Researcher: The target is a fibronectin type III domain-containing protein from Bacillus, possibly just one domain of it. The site is a patch of beta strands and adjoining loops, and the binder is an antibody Fv.

Target sequence: MKSKAVEFVTPPKAPENFQYQDLKNKSVKLTWDTVSGAQKYRVYRFSVKIAEVSNPSWSTTYLTPGTAYNFFVTAVGEGGESKQSNWIYFTAPKE

Starting design: VH: QVQLQQSDAELVKPGASVKISCKASGYTSTHYAIHWVKQKPEQGLEWIGYISLEFGDTKYNEKFKGKATLTADKSSSTAYMQLNSLTSEDSAVYFCKMDELDYWGQGTTLTVSS VL: DIVMTQSQKFMSTSLGNRVSVTCKASQNINKFLAWFQQKPGQSPKTLIYSASNRHSGVPDRFTGSGSGTDFTLTINNVQSEDLAEYFCQQMLNAPYTFGGGTKLEIK

Predicted complex (target, then binder):
Amino acid sequence: MKSKAVEFVTPPKAPENFQYQDLKNKSVKLTWDTVSGAQKYRVYRFSVKIAEVSNPSWSTTYLTPGTAYNFFVTAVGEGGESKQSNWIYFTAPKE
Amino acid sequence: QVQLQQSDAELVKPGASVKISCKASGYTSTHYAIHWVKQKPEQGLEWIGYISLEFGDTKYNEKFKGKATLTADKSSSTAYMQLNSLTSEDSAVYFCKMDELDYWGQGTTLTVSS
Amino acid sequence: DIVMTQSQKFMSTSLGNRVSVTCKASQNINKFLAWFQQKPGQSPKTLIYSASNRHSGVPDRFTGSGSGTDFTLTINNVQSEDLAEYFCQQMLNAPYTFGGGTKLEIK
């Protein structure tokens, strides 16, 4: 006997408009658009998860001056983790 | 200055387990990951996995799932890799590497002999 | 898995020359590529990250270039201390795979 079609919960869409602002030698603020269905967001630096946050932003004071960074974020919802956002790149000023 | 100090070389018998350590010094943040890399002569370098020091989250090369287990002690800035069910194929030099500053440990030689 | 290919296993040169070590990815990896130097009996050292950014303390005679699938590490004015093996690694998607290495010999 065949059952009715099973509804599947899908992952949220990838975050959009991922950007940085207020970049200083040791600090930066990252922001992105809210994603429908997201329960939290994961922040990845050099492809490693370094934070989980509930709001579509993340800030740090732990940048290394002079270092070039890359980041992406994902959204996590009932259906799992989204694909990656756009990648962002910046170099922390030395001073 | 940042240094990654690995534990000493190991000589072990097949079937045993070993736990290799990698201690970071000279860096006060825990917002980084430690990657583990295997190097055999003539076979090059293989990425094993990473562990985020802040969160303890791991990611593994599928080839090493079940072989390697990565852990960390945030308070001592030390990452660990346990290798299980050792065979001669596990004989290699194992390196740790910090992702944030791209520094490498000195390597730990593992010799598995019958 | 993304395969990283360094087609030249050995290269030989003279002091002062310019050499180029190449690395090809099996798929587009954007600029998510690093270059490492490993001298005999030592651990690797990072030379270049994000395809073209020199790591702290690396001489400016080392330059990285390329994006997508084709990458080059260029060593200008080769010095005796550049005797080493050079590896590339992609950092886009796990497993973060390495190239097979290129050994540079200086006659």

Modeller: All structures and binding effects here are computed, so only experiments could confirm them. H: and L: mark heavy and light chain residues, target residues have no prefix, and numbering is sequential along each chain.

The site mixes aromatic and aliphatic side chains with positive charges. At the start, H:E100 forms a salt bridge with R45 and H:D57 with K49, while H:Y50 rests on V48 and L:F32 lies against N70 and W87.

Researcher: What does H:Y50->F + L:F32->L do?

Modeller: Predicted affinity decreases, so the starting design remains the running best. One edit removes a hydroxyl beside V48, and the other removes the ring against N70 and W87. The mutant has no reliable pose, so its contacts cannot show which loss matters.

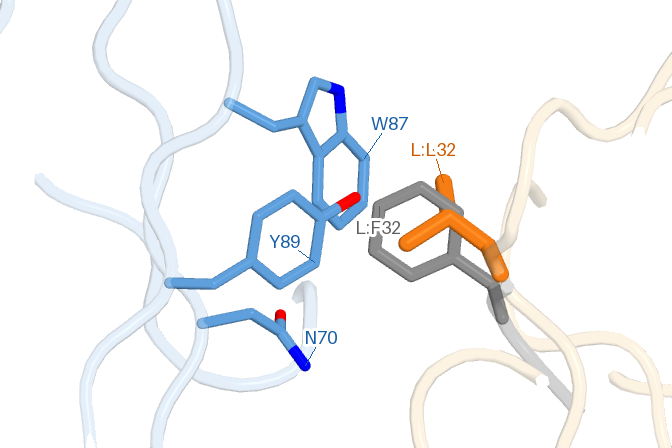
L:F32->L near N70, W87 and Y89, with the old side chain gray, the new one orange and target residues blue. Only one of the repeated predictions is pictured each time, with dashes for its possible hydrogen bonds; the description keeps to bonds found in a majority of the models.

Researcher: And L:N30->R + L:A94->P?

Modeller: This is a far better predicted binder and becomes the running best. L:N30 only grazes Y89, whereas the longer arginine lies against it, and proline meets S47 where alanine has no steady contact. The pose also shifts: H:Y50 gains a hydrogen bond to the S47 backbone, H:F55 reaches K49, and L:F32 trades W87 for A68, although L:Y49 loses its bond to the A68 backbone. Arginine suits aromatic faces and proline stiffens loops, so either edit could contribute.

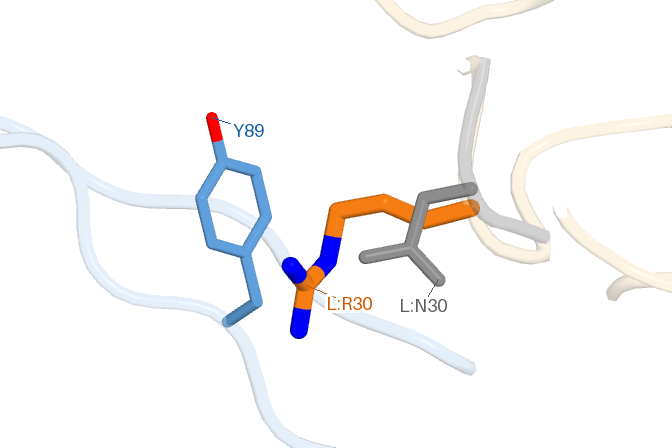
L:N30->R beside Y89, with the old binder laid onto the new pose.

Researcher: How about H:S52->R + H:F55->H + L:Y49->G?

Modeller: Predicted affinity decreases sharply, and no dependable pose emerges. In the running best, H:F55 covers K49, I50 and A51, and L:Y49 rests on T67. Histidine is more polar and glycine has no side chain, so both patches may suffer. Arginine at H:52 may also crowd or repel nearby K49.

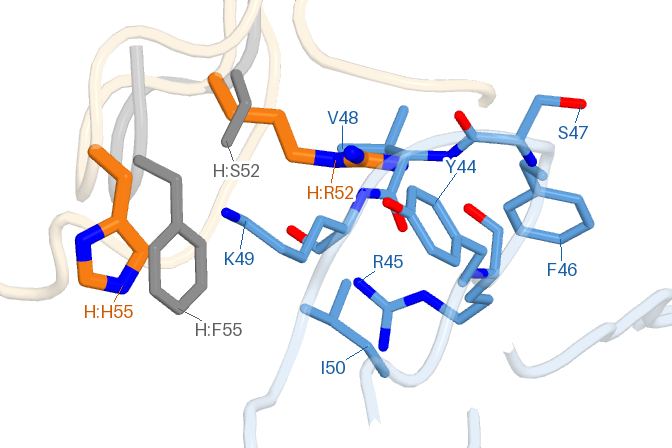
H:F55->H and H:S52->R on the earlier design's pose, with target residues Y44 through I50.

Researcher: What happens with L:N53->T + L:M91->I?

Modeller: Predicted affinity increases, and both edits are carried forward. Threonine keeps the asparagine's packing and backbone hydrogen bond at G66 but drops its bond to K94. L:91 only brushes N70 either way, and H:D57 loses its packing on K49 while keeping the salt bridge. These contacts do not explain the gain.

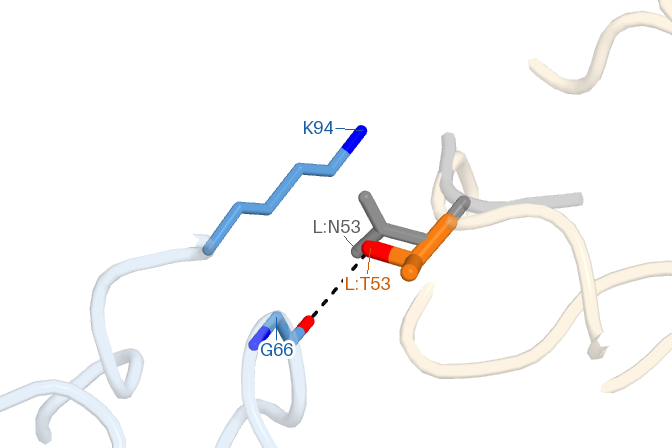
L:N53->T beside G66 and K94.

Researcher: What about L:S50->G + L:L92->F?

Modeller: That mutant is a much poorer predicted binder. L:S50 sits against T67 and A68 and hydrogen bonds to the A68 backbone. Glycine loses all of this, and L:F32 comes off A68 too. L:F92 gains packing on W87 and a bond from its backbone to S47, but these apparently cannot offset the loosened hold around A68.

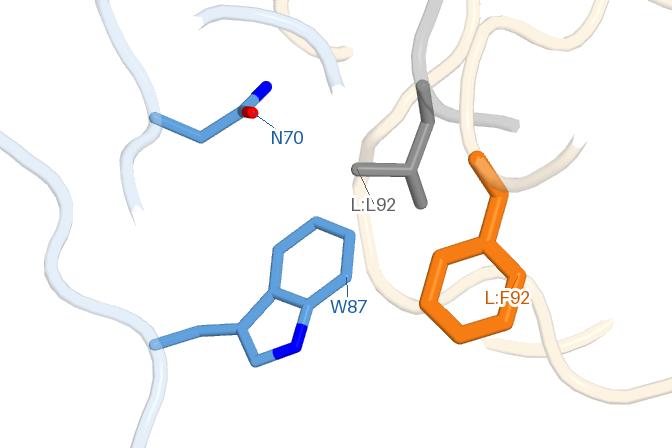
L:L92->F near N70 and W87.

Researcher: And H:D99->Y + L:F32->S?

Modeller: There is a large decrease in predicted affinity, with no trustworthy pose. In the running best, the L:F32 ring nestles among F46, A68, Y69, N70 and Y89, a space that small, polar serine probably cannot fill. Tyrosine at H:99 also adds bulk where aspartate just skims R45 and V48, so the cause may be shared.

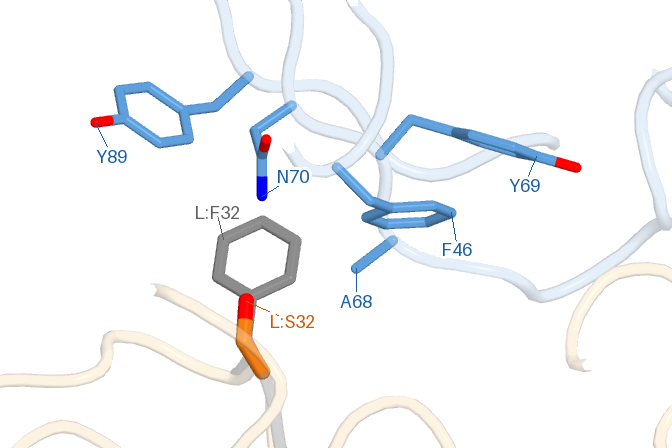
L:F32->S on the earlier design's pose, among F46, A68, Y69, N70 and Y89.

Researcher: How does H:D57->T + L:S50->T fare?

Modeller: It is a poorer predicted binder. L:T50 preserves the serine's contacts and adds F46. H:T57 touches K49 but, being neutral, cannot form the salt bridge, and the H:H31 backbone loses its hydrogen bond to R45. The missing charge pair is a plausible cause.

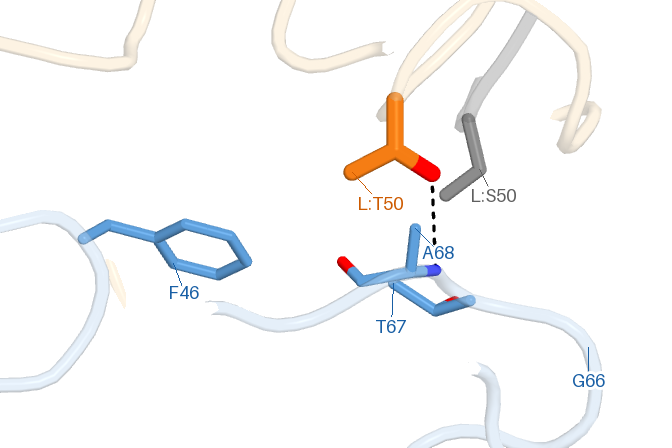
L:S50->T beside F46, G66, T67 and A68.

Researcher: What comes of L:R30->N + L:N93->D?

Modeller: Predicted affinity decreases greatly, and the mutant cannot be placed with confidence. Returning to asparagine removes the arginine lying on Y89, while aspartate puts a negative charge near W87. Since L:P94 is still present, this hints that the arginine matters, though the aspartate could be harmful by itself.

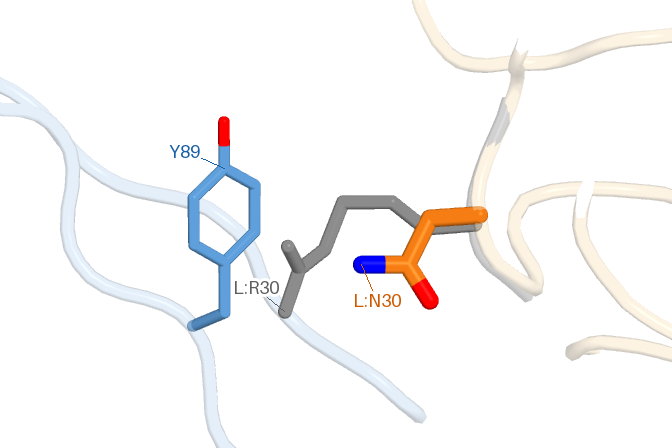
L:R30->N beside Y89, on the earlier design's pose.

Researcher: And H:D57->N + L:F32->T?

Modeller: The result is a poorer predicted binder with a shifted pose. Asparagine resembles aspartate in shape but lacks its charge, and the K49 salt bridge disappears. L:T32 meets W87 instead of the cluster around the phenylalanine. New heavy chain contacts with T64, Y62 and F46 seem not to compensate, as H:Y50 also loses its S47 bond and H:F55 leaves A51 and E52.

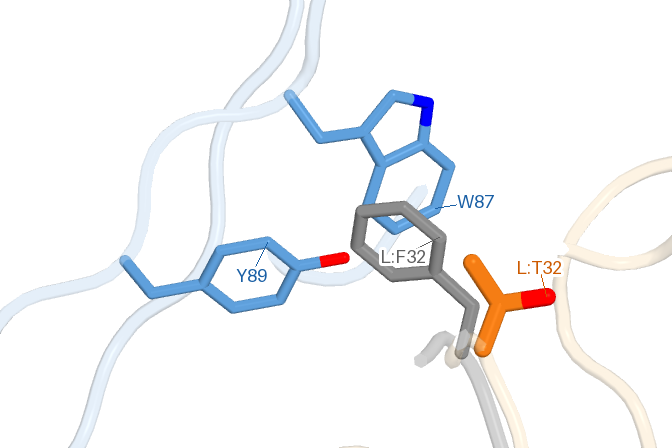
L:F32->T near W87 and Y89, with the old binder laid onto the new pose.

Researcher: What does L:T53->M + L:L92->Q give?

Modeller: Predicted affinity decreases. Methionine touches G66 and K94 but has no hydroxyl, and the hydrogen bond to the G66 backbone goes. Glutamine at L:92, like leucine, makes only glancing contacts. Losing that bond may outweigh the extra packing, including that of L:P94 on S47.

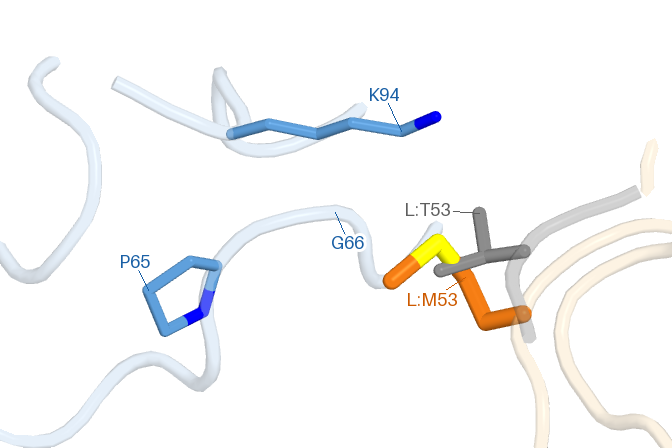
L:T53->M near P65, G66 and K94.

Researcher: How about H:E100->M + L:T53->H?

Modeller: This is a far poorer predicted binder. H:E100 pairs with R45 and hydrogen bonds to T64 and Y69, whereas methionine only leans on F46. Histidine at L:53 loses the G66 bond, and packing on V48 by H:A33 and on T67 by L:S50 goes too. Polar contacts vanish on both chains, which probably accounts for the decrease.

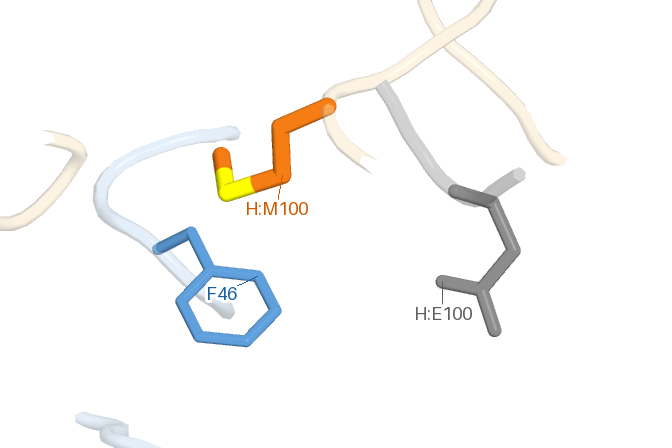
H:E100->M beside F46, with the old binder laid onto the new pose.

Researcher: And H:D57->Q + H:E100->M + L:F32->S?

Modeller: Predicted affinity decreases steeply, leaving no credible pose. The edits remove the acidic partners of K49 and R45, along with the ring seated between F46 and Y89. Any of these losses could contribute, and this mutant cannot separate them.

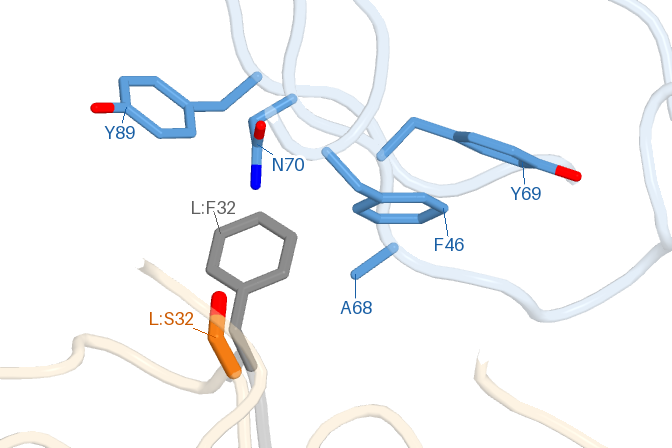
L:F32->S with F46, A68, Y69, N70 and Y89, shown on the earlier design's pose.

Researcher: What about L:F32->I + L:L92->R?

Modeller: It is a much poorer predicted binder, and its placement is uncertain. Isoleucine keeps L:32 hydrophobic, which suggests that the aromatic surroundings call for a flat ring as well. However, arginine adds bulk and charge where L:L92 lightly touches S47, N70 and W87, and that could also hurt.

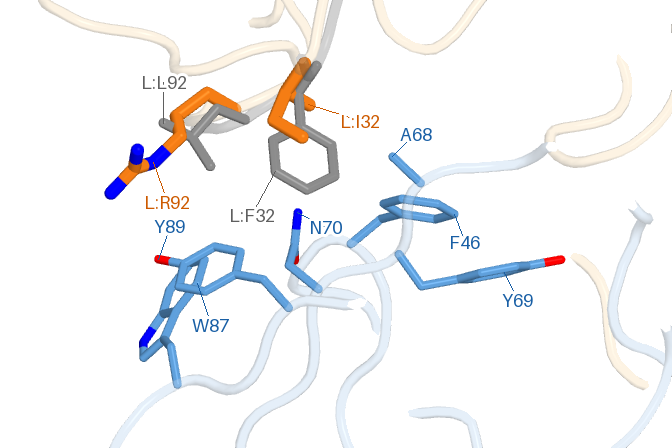
L:F32->I and L:L92->R on the earlier design's pose, near F46, A68, Y69, N70, W87 and Y89.

Researcher: What happens with H:L101->W + L:Y96->F?

Modeller: Predicted affinity increases, making this the running best. Tryptophan grazes F46 and T67 where leucine grazes T64, and phenylalanine gives up the tyrosine's hydrogen bond to the F46 backbone. H:E100 now rests on F46 and L:P94 on S47, while R45 loses both its salt bridge to H:E100 and its bond to the H:H31 backbone. A closer fit around F46 and S47 may compensate, but the edited residues' own contacts do not explain the gain.

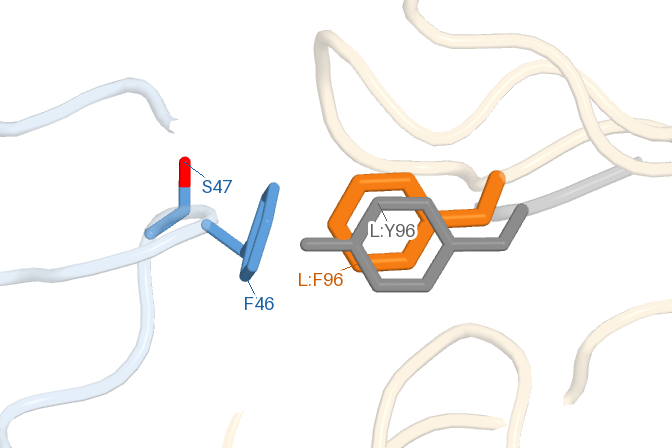
L:Y96->F beside F46 and S47.

Researcher: And L:R30->P + L:F32->L?

Modeller: Predicted affinity decreases by a wide margin. Proline loses the arginine's contact with Y89, and leucine sits on W87, away from the phenylalanine's cluster. As the pose shifts, the heavy chain gains contacts with Y62 and R45, but H:Y50 and L:S50 lose their bonds to the S47 and A68 backbones. The original pair may therefore help position the whole Fv.

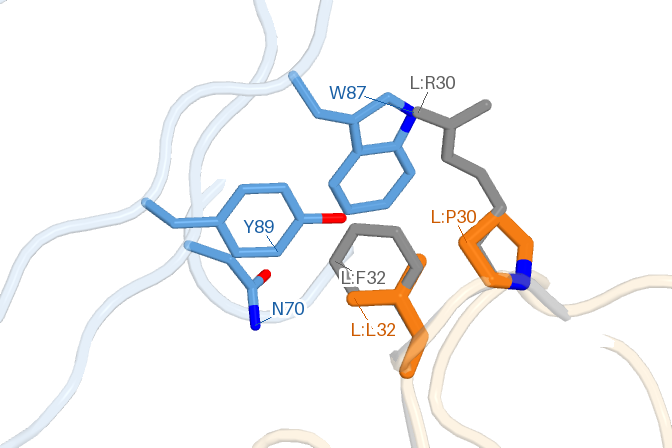
L:F32->L and L:R30->P near N70, W87 and Y89, with the old binder laid onto the new pose.

Researcher: How does H:H31->D + H:I34->M + L:N93->Y fare?

Modeller: It is a better predicted binder, and all three edits are kept. Tyrosine lies against W87, which the asparagine hardly reaches, so contact between aromatic rings is a likely contributor. H:D31 only skims R45, though its charge is complementary, and H:34 has no steady target contact before or after. No edit can take the credit alone.

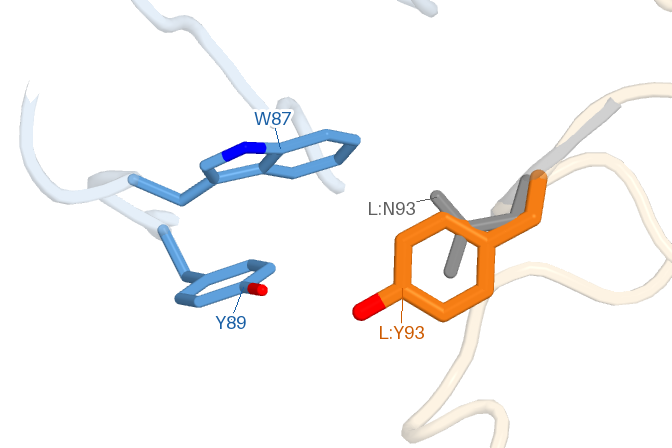
L:N93->Y beside W87 and Y89.

Researcher: Which design is best overall?

Modeller: That mutant, which has a confidently modelled interface and is a far better predicted binder than the start. It carries H:H31->D + H:I34->M + H:L101->W + L:N30->R + L:N53->T + L:M91->I + L:N93->Y + L:A94->P + L:Y96->F.

Final design: VH: QVQLQQSDAELVKPGASVKISCKASGYTSTDYAMHWVKQKPEQGLEWIGYISLEFGDTKYNEKFKGKATLTADKSSSTAYMQLNSLTSEDSAVYFCKMDEWDYWGQGTTLTVSS VL: DIVMTQSQKFMSTSLGNRVSVTCKASQNIRKFLAWFQQKPGQSPKTLIYSASTRHSGVPDRFTGSGSGTDFTLTINNVQSEDLAEYFCQQILYPPFTFGGGTKLEIK

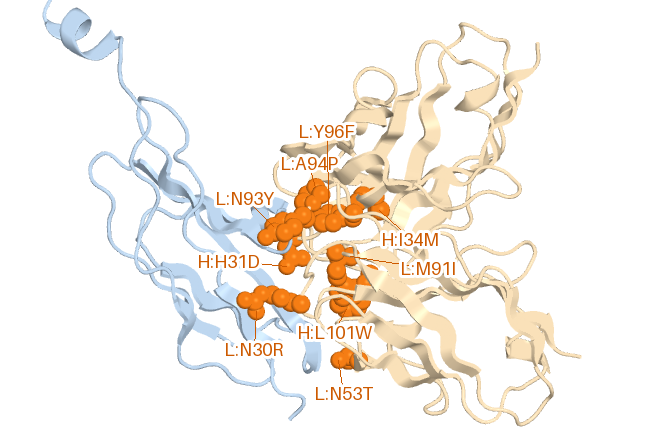
The whole final complex, with the target pale blue, the binder pale orange and side chains that differ from the start as orange spheres.

Researcher: So what does this target want from a binder?

Modeller: Every mutant combines edits, so preferences at single positions are inferences. On the light chain, the predictions favor phenylalanine at L:32 among F46, A68, Y69, N70 and Y89, supported by arginine at L:30 on Y89, an aromatic at L:93 on W87 and proline at L:94 on S47. Small hydroxyl side chains at L:50 and L:53 suit the exposed backbone of A68 and G66.

On the heavy chain, they favor tyrosine at H:50 against S47 and V48, phenylalanine at H:55 across K49 to E52, and an acid at H:57 facing K49. Glutamate is retained at H:100, although its salt bridge to R45 appears dispensable.

The changes to avoid are small or aliphatic side chains at L:32, glycine at L:49 or L:50, bulky residues at L:53, and neutral replacements for H:D57 or H:E100. Extra packing elsewhere does not rescue predicted affinity in the mutants that make those changes.